Target, a DUF6894 domain-containing protein from Sphingomonas: MARYFFHLNQCGSVTADLEGLDLPDLSAGRETAITAARDVMCGELLNGALCLGCHIDIADAKGHVLLTVRFIDAVHVTGL

Starting binder, a nanobody (VHH): EVQLVESGGGLVQAGGSLRLSCVASGIIRGFFFRAWYRQPPGNERDWVATILAGVTNYADSVKGRFTVSRDNAKNTLYLQMNSLEPEDTATYYCWDNRQKIWGQGTLVTVSS

Here is the predicted structure of the unmutated complex.
């Protein structure tokens, strides 16, 4: 168990996670960030927008970014 | 503009249960981070619980008694409060970290 912090970056606008989540490992953190990215994208799509250049940074309690999950990596885009 | 509205507060006996609701109104956007906070009378606002991507985290004082859930179709966050104690008396607030907005609060009073 470790505490991970999930910071949403939308074209330079940062939504910081001050509370964090207790998760078993970074792999669980990655899956959480993928789900969170998809949640954000679903809401934006209902308003006719999609930003694939956004990302979520997974940080430790000291503020070190351990992993970055890009929105484009959370989905499979086809039909282009 | 998005607005958060809490409801479900009231007077309850110790040992009782209440369910609070937080409804987001306005243009629907996916939320990233939502939380419940509470402010006991004469004290500062304390964190209660968080939900992010279906993962929940709780303050030690409420763990095992309180449960957060969400209904995305209704854009609603719930706080189920069981085994209520007089020290749970507070105004409960919903917080959306992405929108940087608070609800107006709903008062919970637990009598002994």
């Amino acid at each position: 168990m470790a505490r991970y912090f999930f910071h949403l970056n939308q074209c330079g606008s940062v939504t910081a996670d001050l509370e964090g989540l207790d998760l078993p490992d970074l792999s669980a953190g990655r899956e959480t960030a993928i789900t969170a990215a998809r949640d954000v994208m679903c809401g934006e799509l209902l308003n006719g927008a999609l930003c694939l250049g956004c990302h979520i940074d997974i940080a430790d309690a000291k503020g070190h970014v351990l992993l970055t999950v890009r929105f484009i990596d959370a989905v499979h885009v086809t039909g282009l | 503009e998005v607005q958060l509205v809490e409801s479900g507060g009231g007077l309850v006996q110790a040992g009782g249960s209440l369910r609070l609701s937080c409804v987001a109104s306005g243009i629907i956007r996916g939320f990233f981070f939502r939380a419940w906070y509470r402010q006991p009378p004469g004290n500062e606002r304390d964190w209660v619980a968080t939900i992010l991507a279906g993962v929940t985290n709780y303050a030690d004082s409420v763990k095992g008694r309180f449960t957060v859930s969400r209904d995305n179709a209704k854009n609603t966050l719930y706080l189920q409060m069981n085994s209520l104690e007089p020290e749970d008396t507070a105004t409960y607030y919903c917080w959306d970290n992405r929108q940087k907005i608070w609800g107006q609060g709903t008062l919970v009073t637990v009598s002994s």

The site spanned target strands, a neighbouring helix and the loop holding E19 and G20. In the starting design, binder F32 in CDR1 sat among target F6, L8, T15, A36, V40 and I56. In CDR2, binder L52 and V55 covered target L21, while binder A53 rested on the helix. CDR3 made polar contacts with target Q10, A16 and E44, and framework Y37 and W47 met target E19. Numbering is sequential along each chain and follows no antibody scheme.

All structures and effects were computed rather than measured, each effect by comparing modelled interfaces. Every candidate was made from the running best and judged against it.

## Candidate 1: L52D

L52D in CDR2 was predicted to destabilize the complex greatly. The leucine had lain against target F6 and L21, and the aspartate variant could not be placed reliably. Burying a charge against these nonpolar side chains was probably costly.

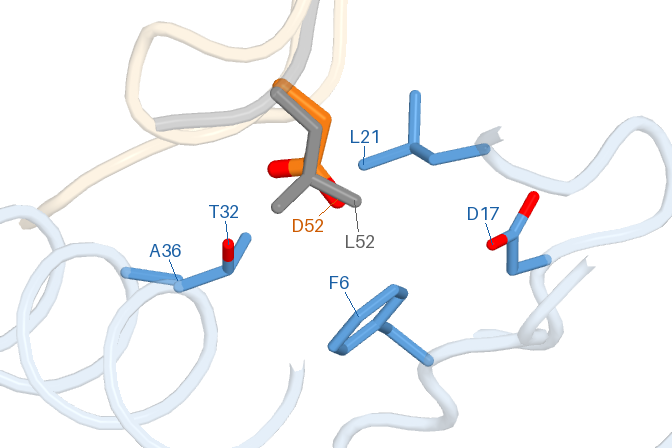
L52D laid onto the earlier pose, with the old side chain gray, the new one orange and target residues, including F6 and L21, blue. Here and below, any dashes link polar atoms that lie close in one sampled model; the text counts only contacts that most of the models share.

## Candidate 2: N57Y

A large predicted destabilization followed from N57Y, also in CDR2. The asparagine had hydrogen-bonded to the backbone of target G20. The variant's binding geometry was uncertain, but a bulky ring may have been unable to fit beside the loop and keep that bond.

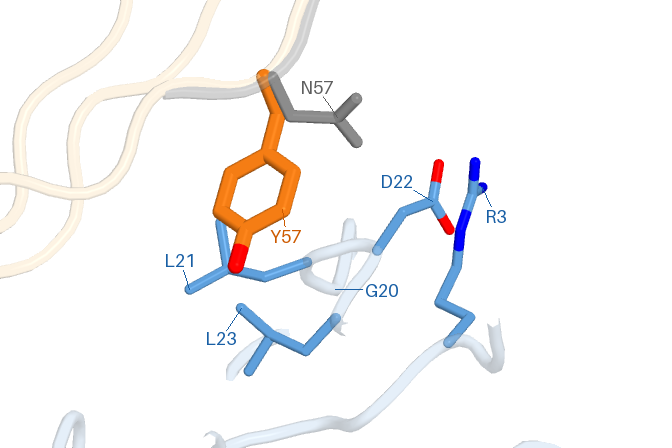
N57Y laid onto the earlier pose, near target R3, G20, L21 and D22.

## Candidate 3: I28F and R29N

Together, I28F and R29N in CDR1 left predicted stability about unchanged, and neither was kept. Binder position 28 bonded to target N47 through its backbone with either side chain. Binder R29 had only grazed target G43, E44 and N47, and the hydrogen bond that N29 made to that asparagine brought no evident net gain.

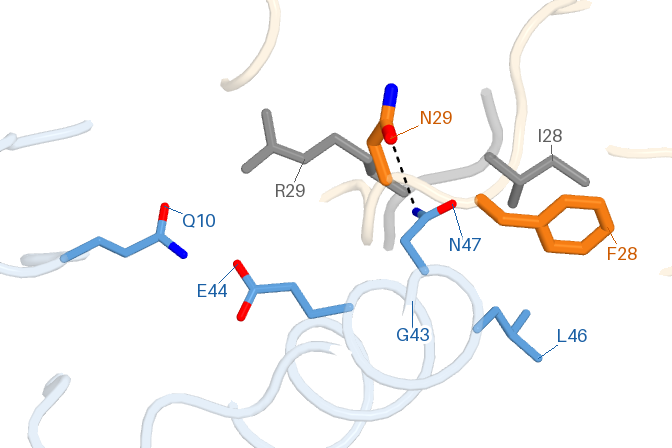
I28F and R29N with target G43, E44, L46 and N47.

## Candidate 4: G30R

The CDR1 mutation G30R was predicted to be strongly destabilizing. The glycine had lain close to the target helix, lightly touching its D39, V40, G43 and E44. No dependable pose emerged with arginine. Although the nearby acids might seem to invite a positive charge, there was probably no room for a long side chain.

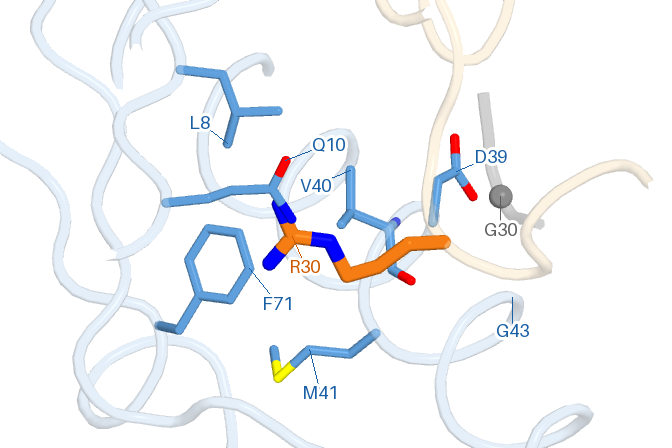
G30R laid onto the earlier pose, near target D39, V40 and G43.

## Candidate 5: N97A

N97A in CDR3 was predicted to stabilize the complex, and this candidate became the running best. The asparagine had rested on target T15 and hydrogen-bonded to the backbone of target A16, whereas alanine only brushed T15. Elsewhere, binder F33 gained packing with target A16, and binder R98 with target V40. The smaller residue may have let its neighbours settle closer, outweighing the lost bond.

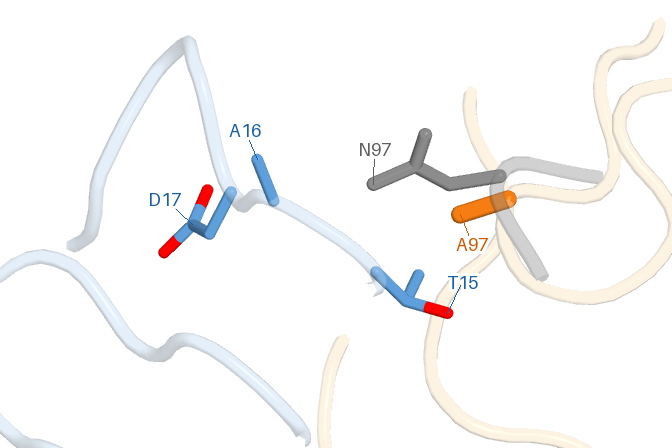
N97A beside target T15, A16 and D17.

## Candidate 6: F31Y and L52F

Pairing F31Y with L52F destabilized the modelled complex severely. Binder position 31 stayed in marginal contact with target D39 and V40, while F52 reached target T32 and A36 as well as F6 and L21. However, binder R29 lost a salt bridge to target E44, and binder F32 and R98 lost packing with target V40 and L8, respectively. The larger residue at 52 may have shifted the binder, though the two mutations were not separated.

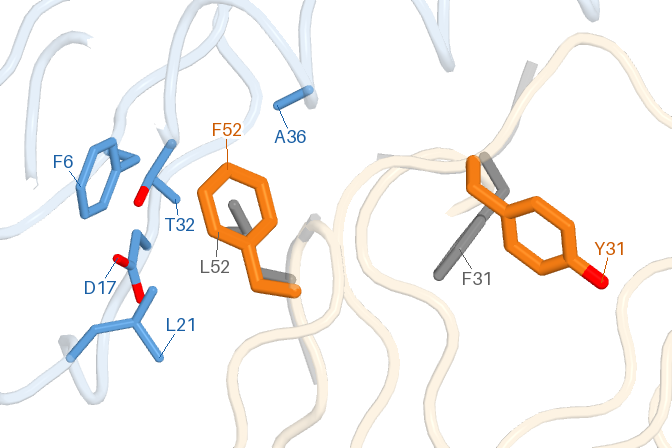
L52F and F31Y, with target F6, L21, T32 and A36.

## Candidate 7: F32L

With F32L in CDR1, the complex was predicted to be far less stable. The phenylalanine had filled a largely hydrophobic pocket between strands and helix, lined by target F6, H7, L8, T15, A36, V40 and I56. The variant had no well-defined placement. Leucine is also nonpolar, so the ring's size and flat shape probably mattered.

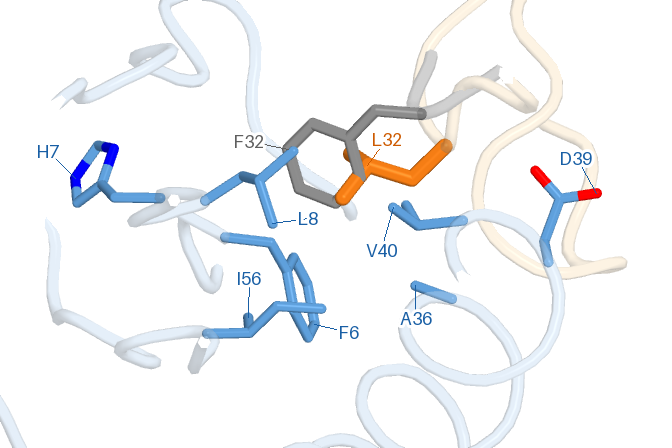
F32L among target F6, L8, A36, V40 and I56.

## Candidate 8: L52W

L52W was predicted to destabilize the complex sharply. Leucine's fit against target F6 and L21 gave way to a pose too uncertain to interpret. Tryptophan was probably too large. Taken with the aspartate and phenylalanine candidates, this suggested that the position needed a nonpolar side chain of moderate size.

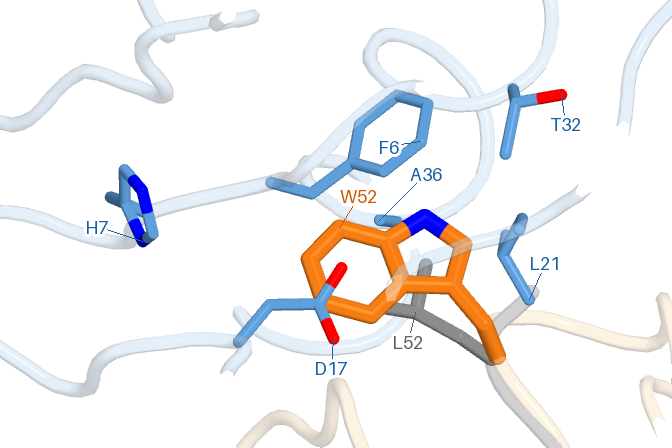
L52W laid onto the earlier pose, near target F6, L21, T32 and A36.

## Candidate 9: R29Y

The prediction for R29Y in CDR1 was a more stable complex, and the mutation was carried forward with N97A. In the previous running best, the arginine had formed a salt bridge with target E44. Tyrosine instead leaned on target L46 in the helix. Covering a leucine may have been worth more than an ion pair that had to compete with water.

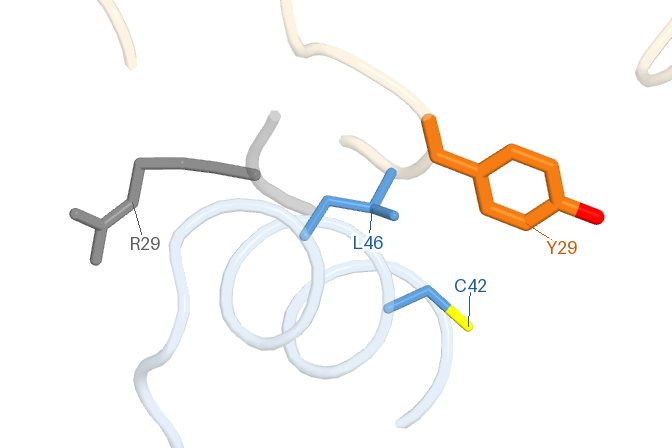
R29Y near target C42 and L46, with the old binder laid onto the new pose.

## Candidate 10: N57D

N57D was predicted to destabilize the complex. In place of the bond to target G20, aspartate formed a salt bridge with target R3, packed against L21 and bonded to the backbone of D22. A like-charge approach between binder K63 and target R3 also disappeared. However, the new carboxylate sat near the acidic side chain of target D22, and that repulsion, or the lost G20 bond, may have outweighed the gains.

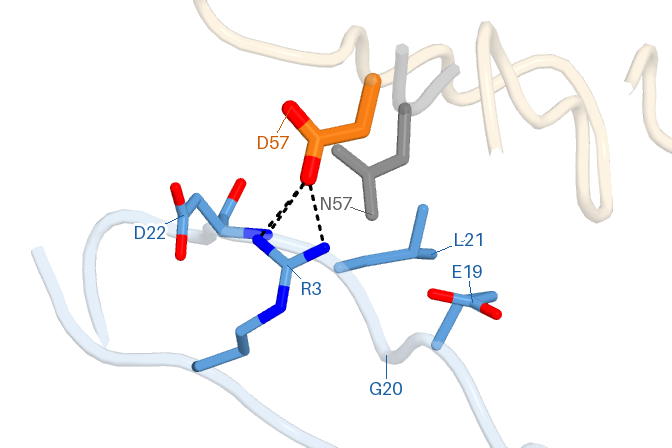
N57D with target R3, G20, L21 and D22.

## Candidate 11: V55Y

In CDR2, V55Y lowered the predicted stability of the complex. Valine had packed against target L21, and tyrosine kept that contact while extending to target L23 and T32. The contacts did not explain the loss, although the ring may have been awkward to accommodate.

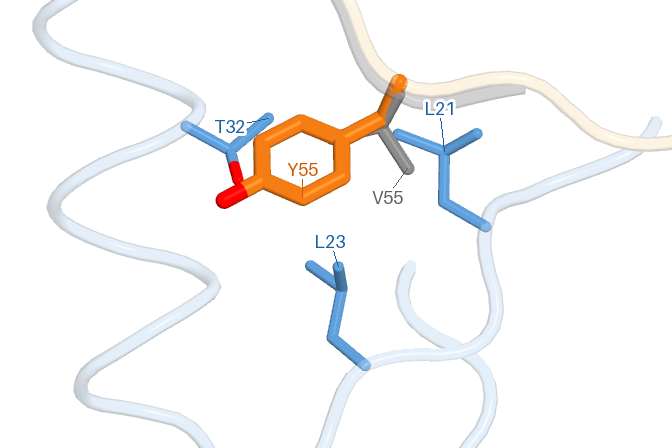
V55Y against target L21, L23 and T32.

## Candidate 12: I28T and N57D

The combination of I28T and N57D was predicted to be destabilizing. Binder position 28 remained peripheral, skimming target G43 and N47 instead of L46. Binder D57 again exchanged the bond to target G20 for a salt bridge with R3, close to the like charge of D22. Binder Y37 gained a hydrogen bond to target E19, and binder K63 no longer lay near target R3. Since N57D alone had been unfavorable, it was the likelier cause.

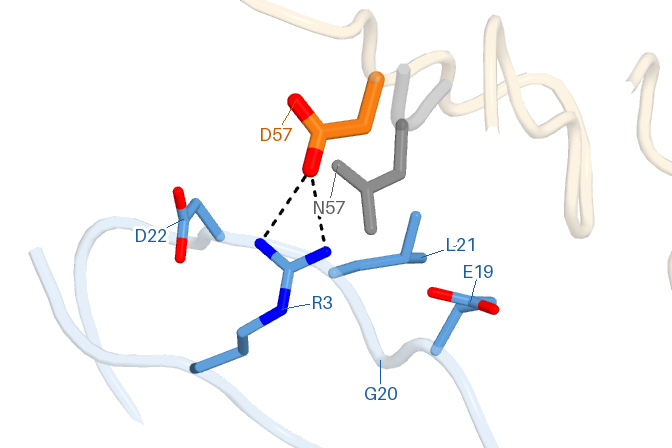
N57D in the double mutant, with target R3, E19, G20 and D22.

## Candidate 13: F31S and R98L

F31S in CDR1 and R98L in CDR3 were together predicted to stabilize the complex, and both entered the running best. Serine, like the phenylalanine before it, made only glancing contact with the target helix. Leucine kept the arginine's packing with target V40 but gave up its contact with L8, hydrogen bond to Q10 and salt bridge with E44.

Binder Y29 gained packing with target G43, and binder K100 with target T15. Meanwhile binder F32 drew away from target V40 and I56, and binder A53 from target T32. Shedding a little-used ring or avoiding a partly buried charge could have helped, but neither mutation could be credited alone.

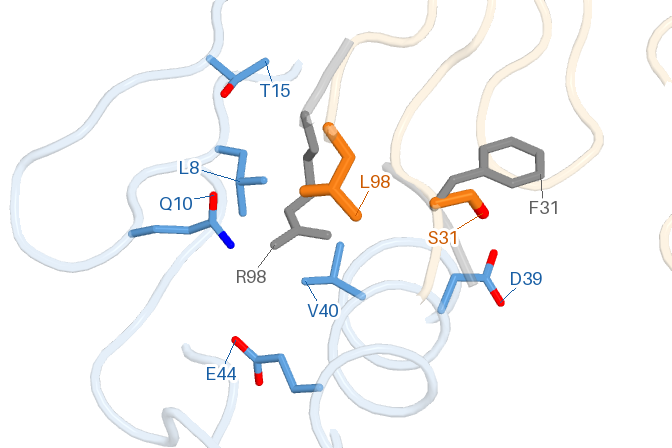
R98L and F31S, with target L8, Q10, D39, V40 and E44.

## Candidate 14: V55T

Predicted stability fell steeply with V55T. Valine by now contacted both target L21 and L23, whereas threonine kept only L21, and binder K100 lost its packing with target T15. Threonine resembles valine in shape but replaces a methyl with a hydroxyl, which probably suited these leucines poorly.

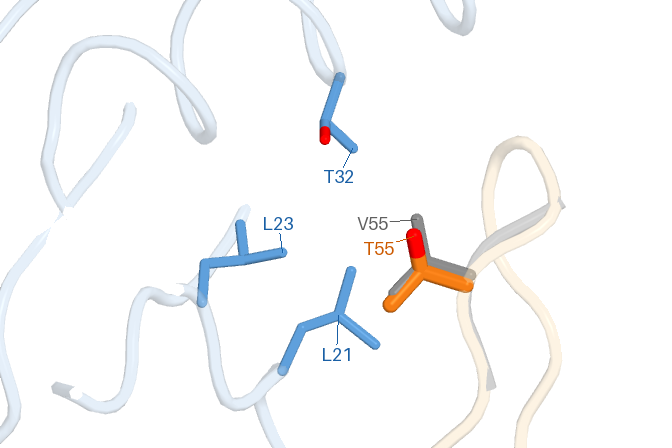
V55T beside target L21, L23 and T32.

## Candidate 15: F33K

F33K in CDR1 was predicted to be roughly neutral and was not retained. The ring had rested against target D17, while lysine formed salt bridges with target D17 and E19. Binder F32, Y37 and N57 gained contacts with target V40, E19 and L21, respectively, but binder L52 lost its packing with target F6. The new ion pairs may simply have balanced the lost packing and the cost of shedding water.

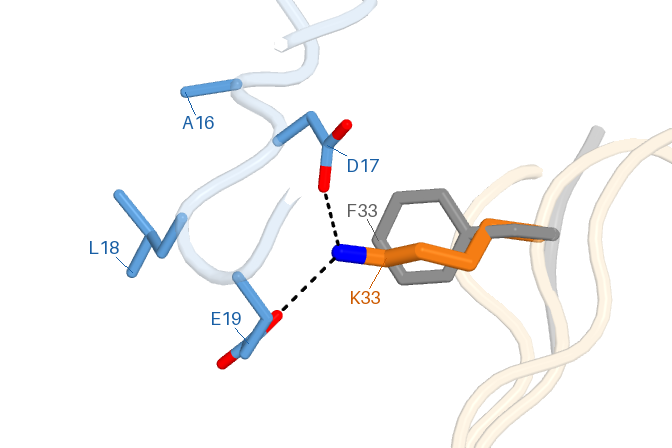
F33K with target A16, D17, L18 and E19.

## Candidate 16: F32V

F32V was predicted to destabilize the complex heavily. The phenylalanine had still been nestled among target F6, L8, T15 and A36, and no trustworthy arrangement was found with valine. As with leucine, a smaller aliphatic side chain probably left the pocket underfilled.

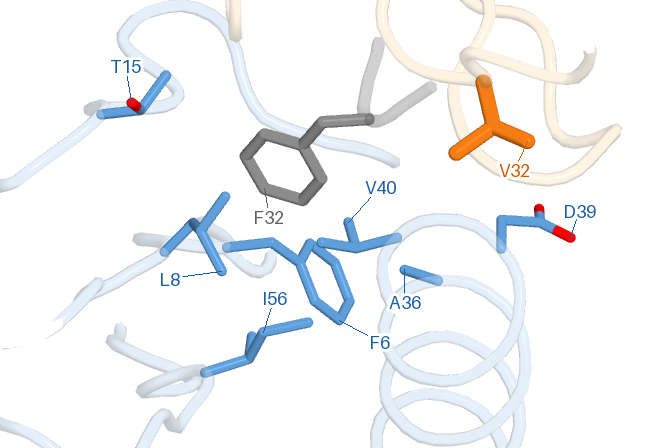
F32V laid onto the earlier pose, among target F6, L8, T15 and A36.

## Candidate 17: Y29P

Y29P destabilized the modelled complex, so the tyrosine stayed. It had lain along target G43, L46 and N47, whereas proline made only faint contact with G43 and N47. Binder K100 also switched from packing against target T15 to hydrogen-bonding with it. Uncovering target L46 was a plausible cause, and proline may have constrained CDR1 as well.

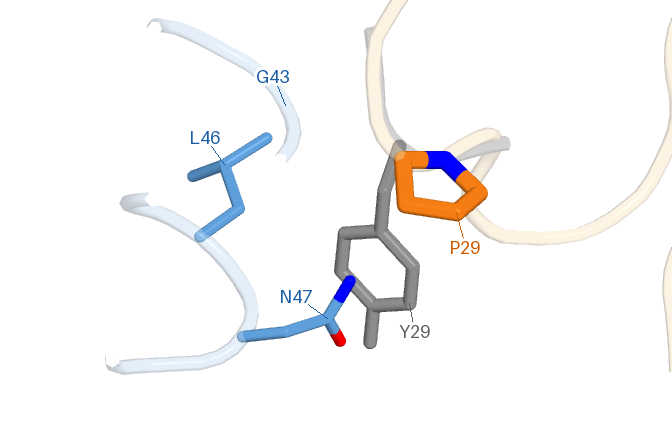
Y29P near target G43, L46 and N47.

## The best design

Candidate 13 was the best overall, carrying R29Y, F31S, N97A and R98L. Its interface was modelled with confidence, and its complex was predicted to be far more stable than the starting one.

Final sequence: EVQLVESGGGLVQAGGSLRLSCVASGIIYGSFFRAWYRQPPGNERDWVATILAGVTNYADSVKGRFTVSRDNAKNTLYLQMNSLEPEDTATYYCWDALQKIWGQGTLVTVSS

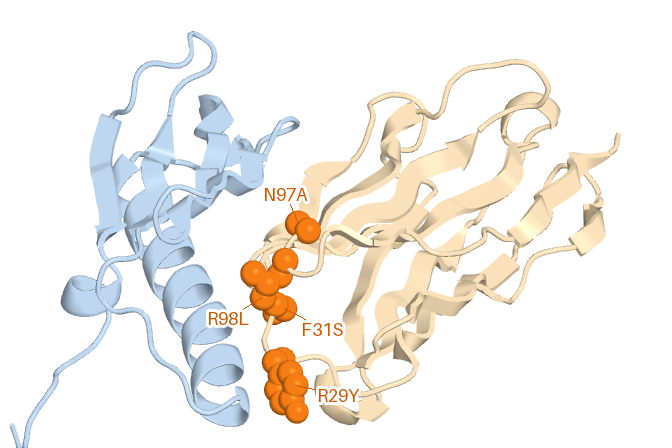
The whole final complex, with the target pale blue, the binder pale orange and side chains that differ from the start as orange spheres.

## What the predictions favored

The predictions favored a closely fitted hydrophobic interface carried by binder positions 32, 52 and 55. Position 32 called for phenylalanine in the pocket at target F6, L8, T15 and A36, position 52 for leucine against target F6 and L21, and position 55 for a compact, nonpolar valine on target L21 and L23.

Around this core, they favored binder Y29 over target L46, glycine at 30 beside the helix, a neutral asparagine at 57 bonded to target G20, and a small alanine at 97. Binder S31 and L98 were supported only as a pair, and position 33 accepted phenylalanine or lysine.

The binder changes to avoid were shrinking 32, adding bulk or polarity at 52 or 55, and placing arginine at 30, proline at 29, or tyrosine or aspartate at 57. Extra salt bridges and hydrogen bonds were a poor guide to predicted stability, since every stabilizing candidate gave up a polar contact.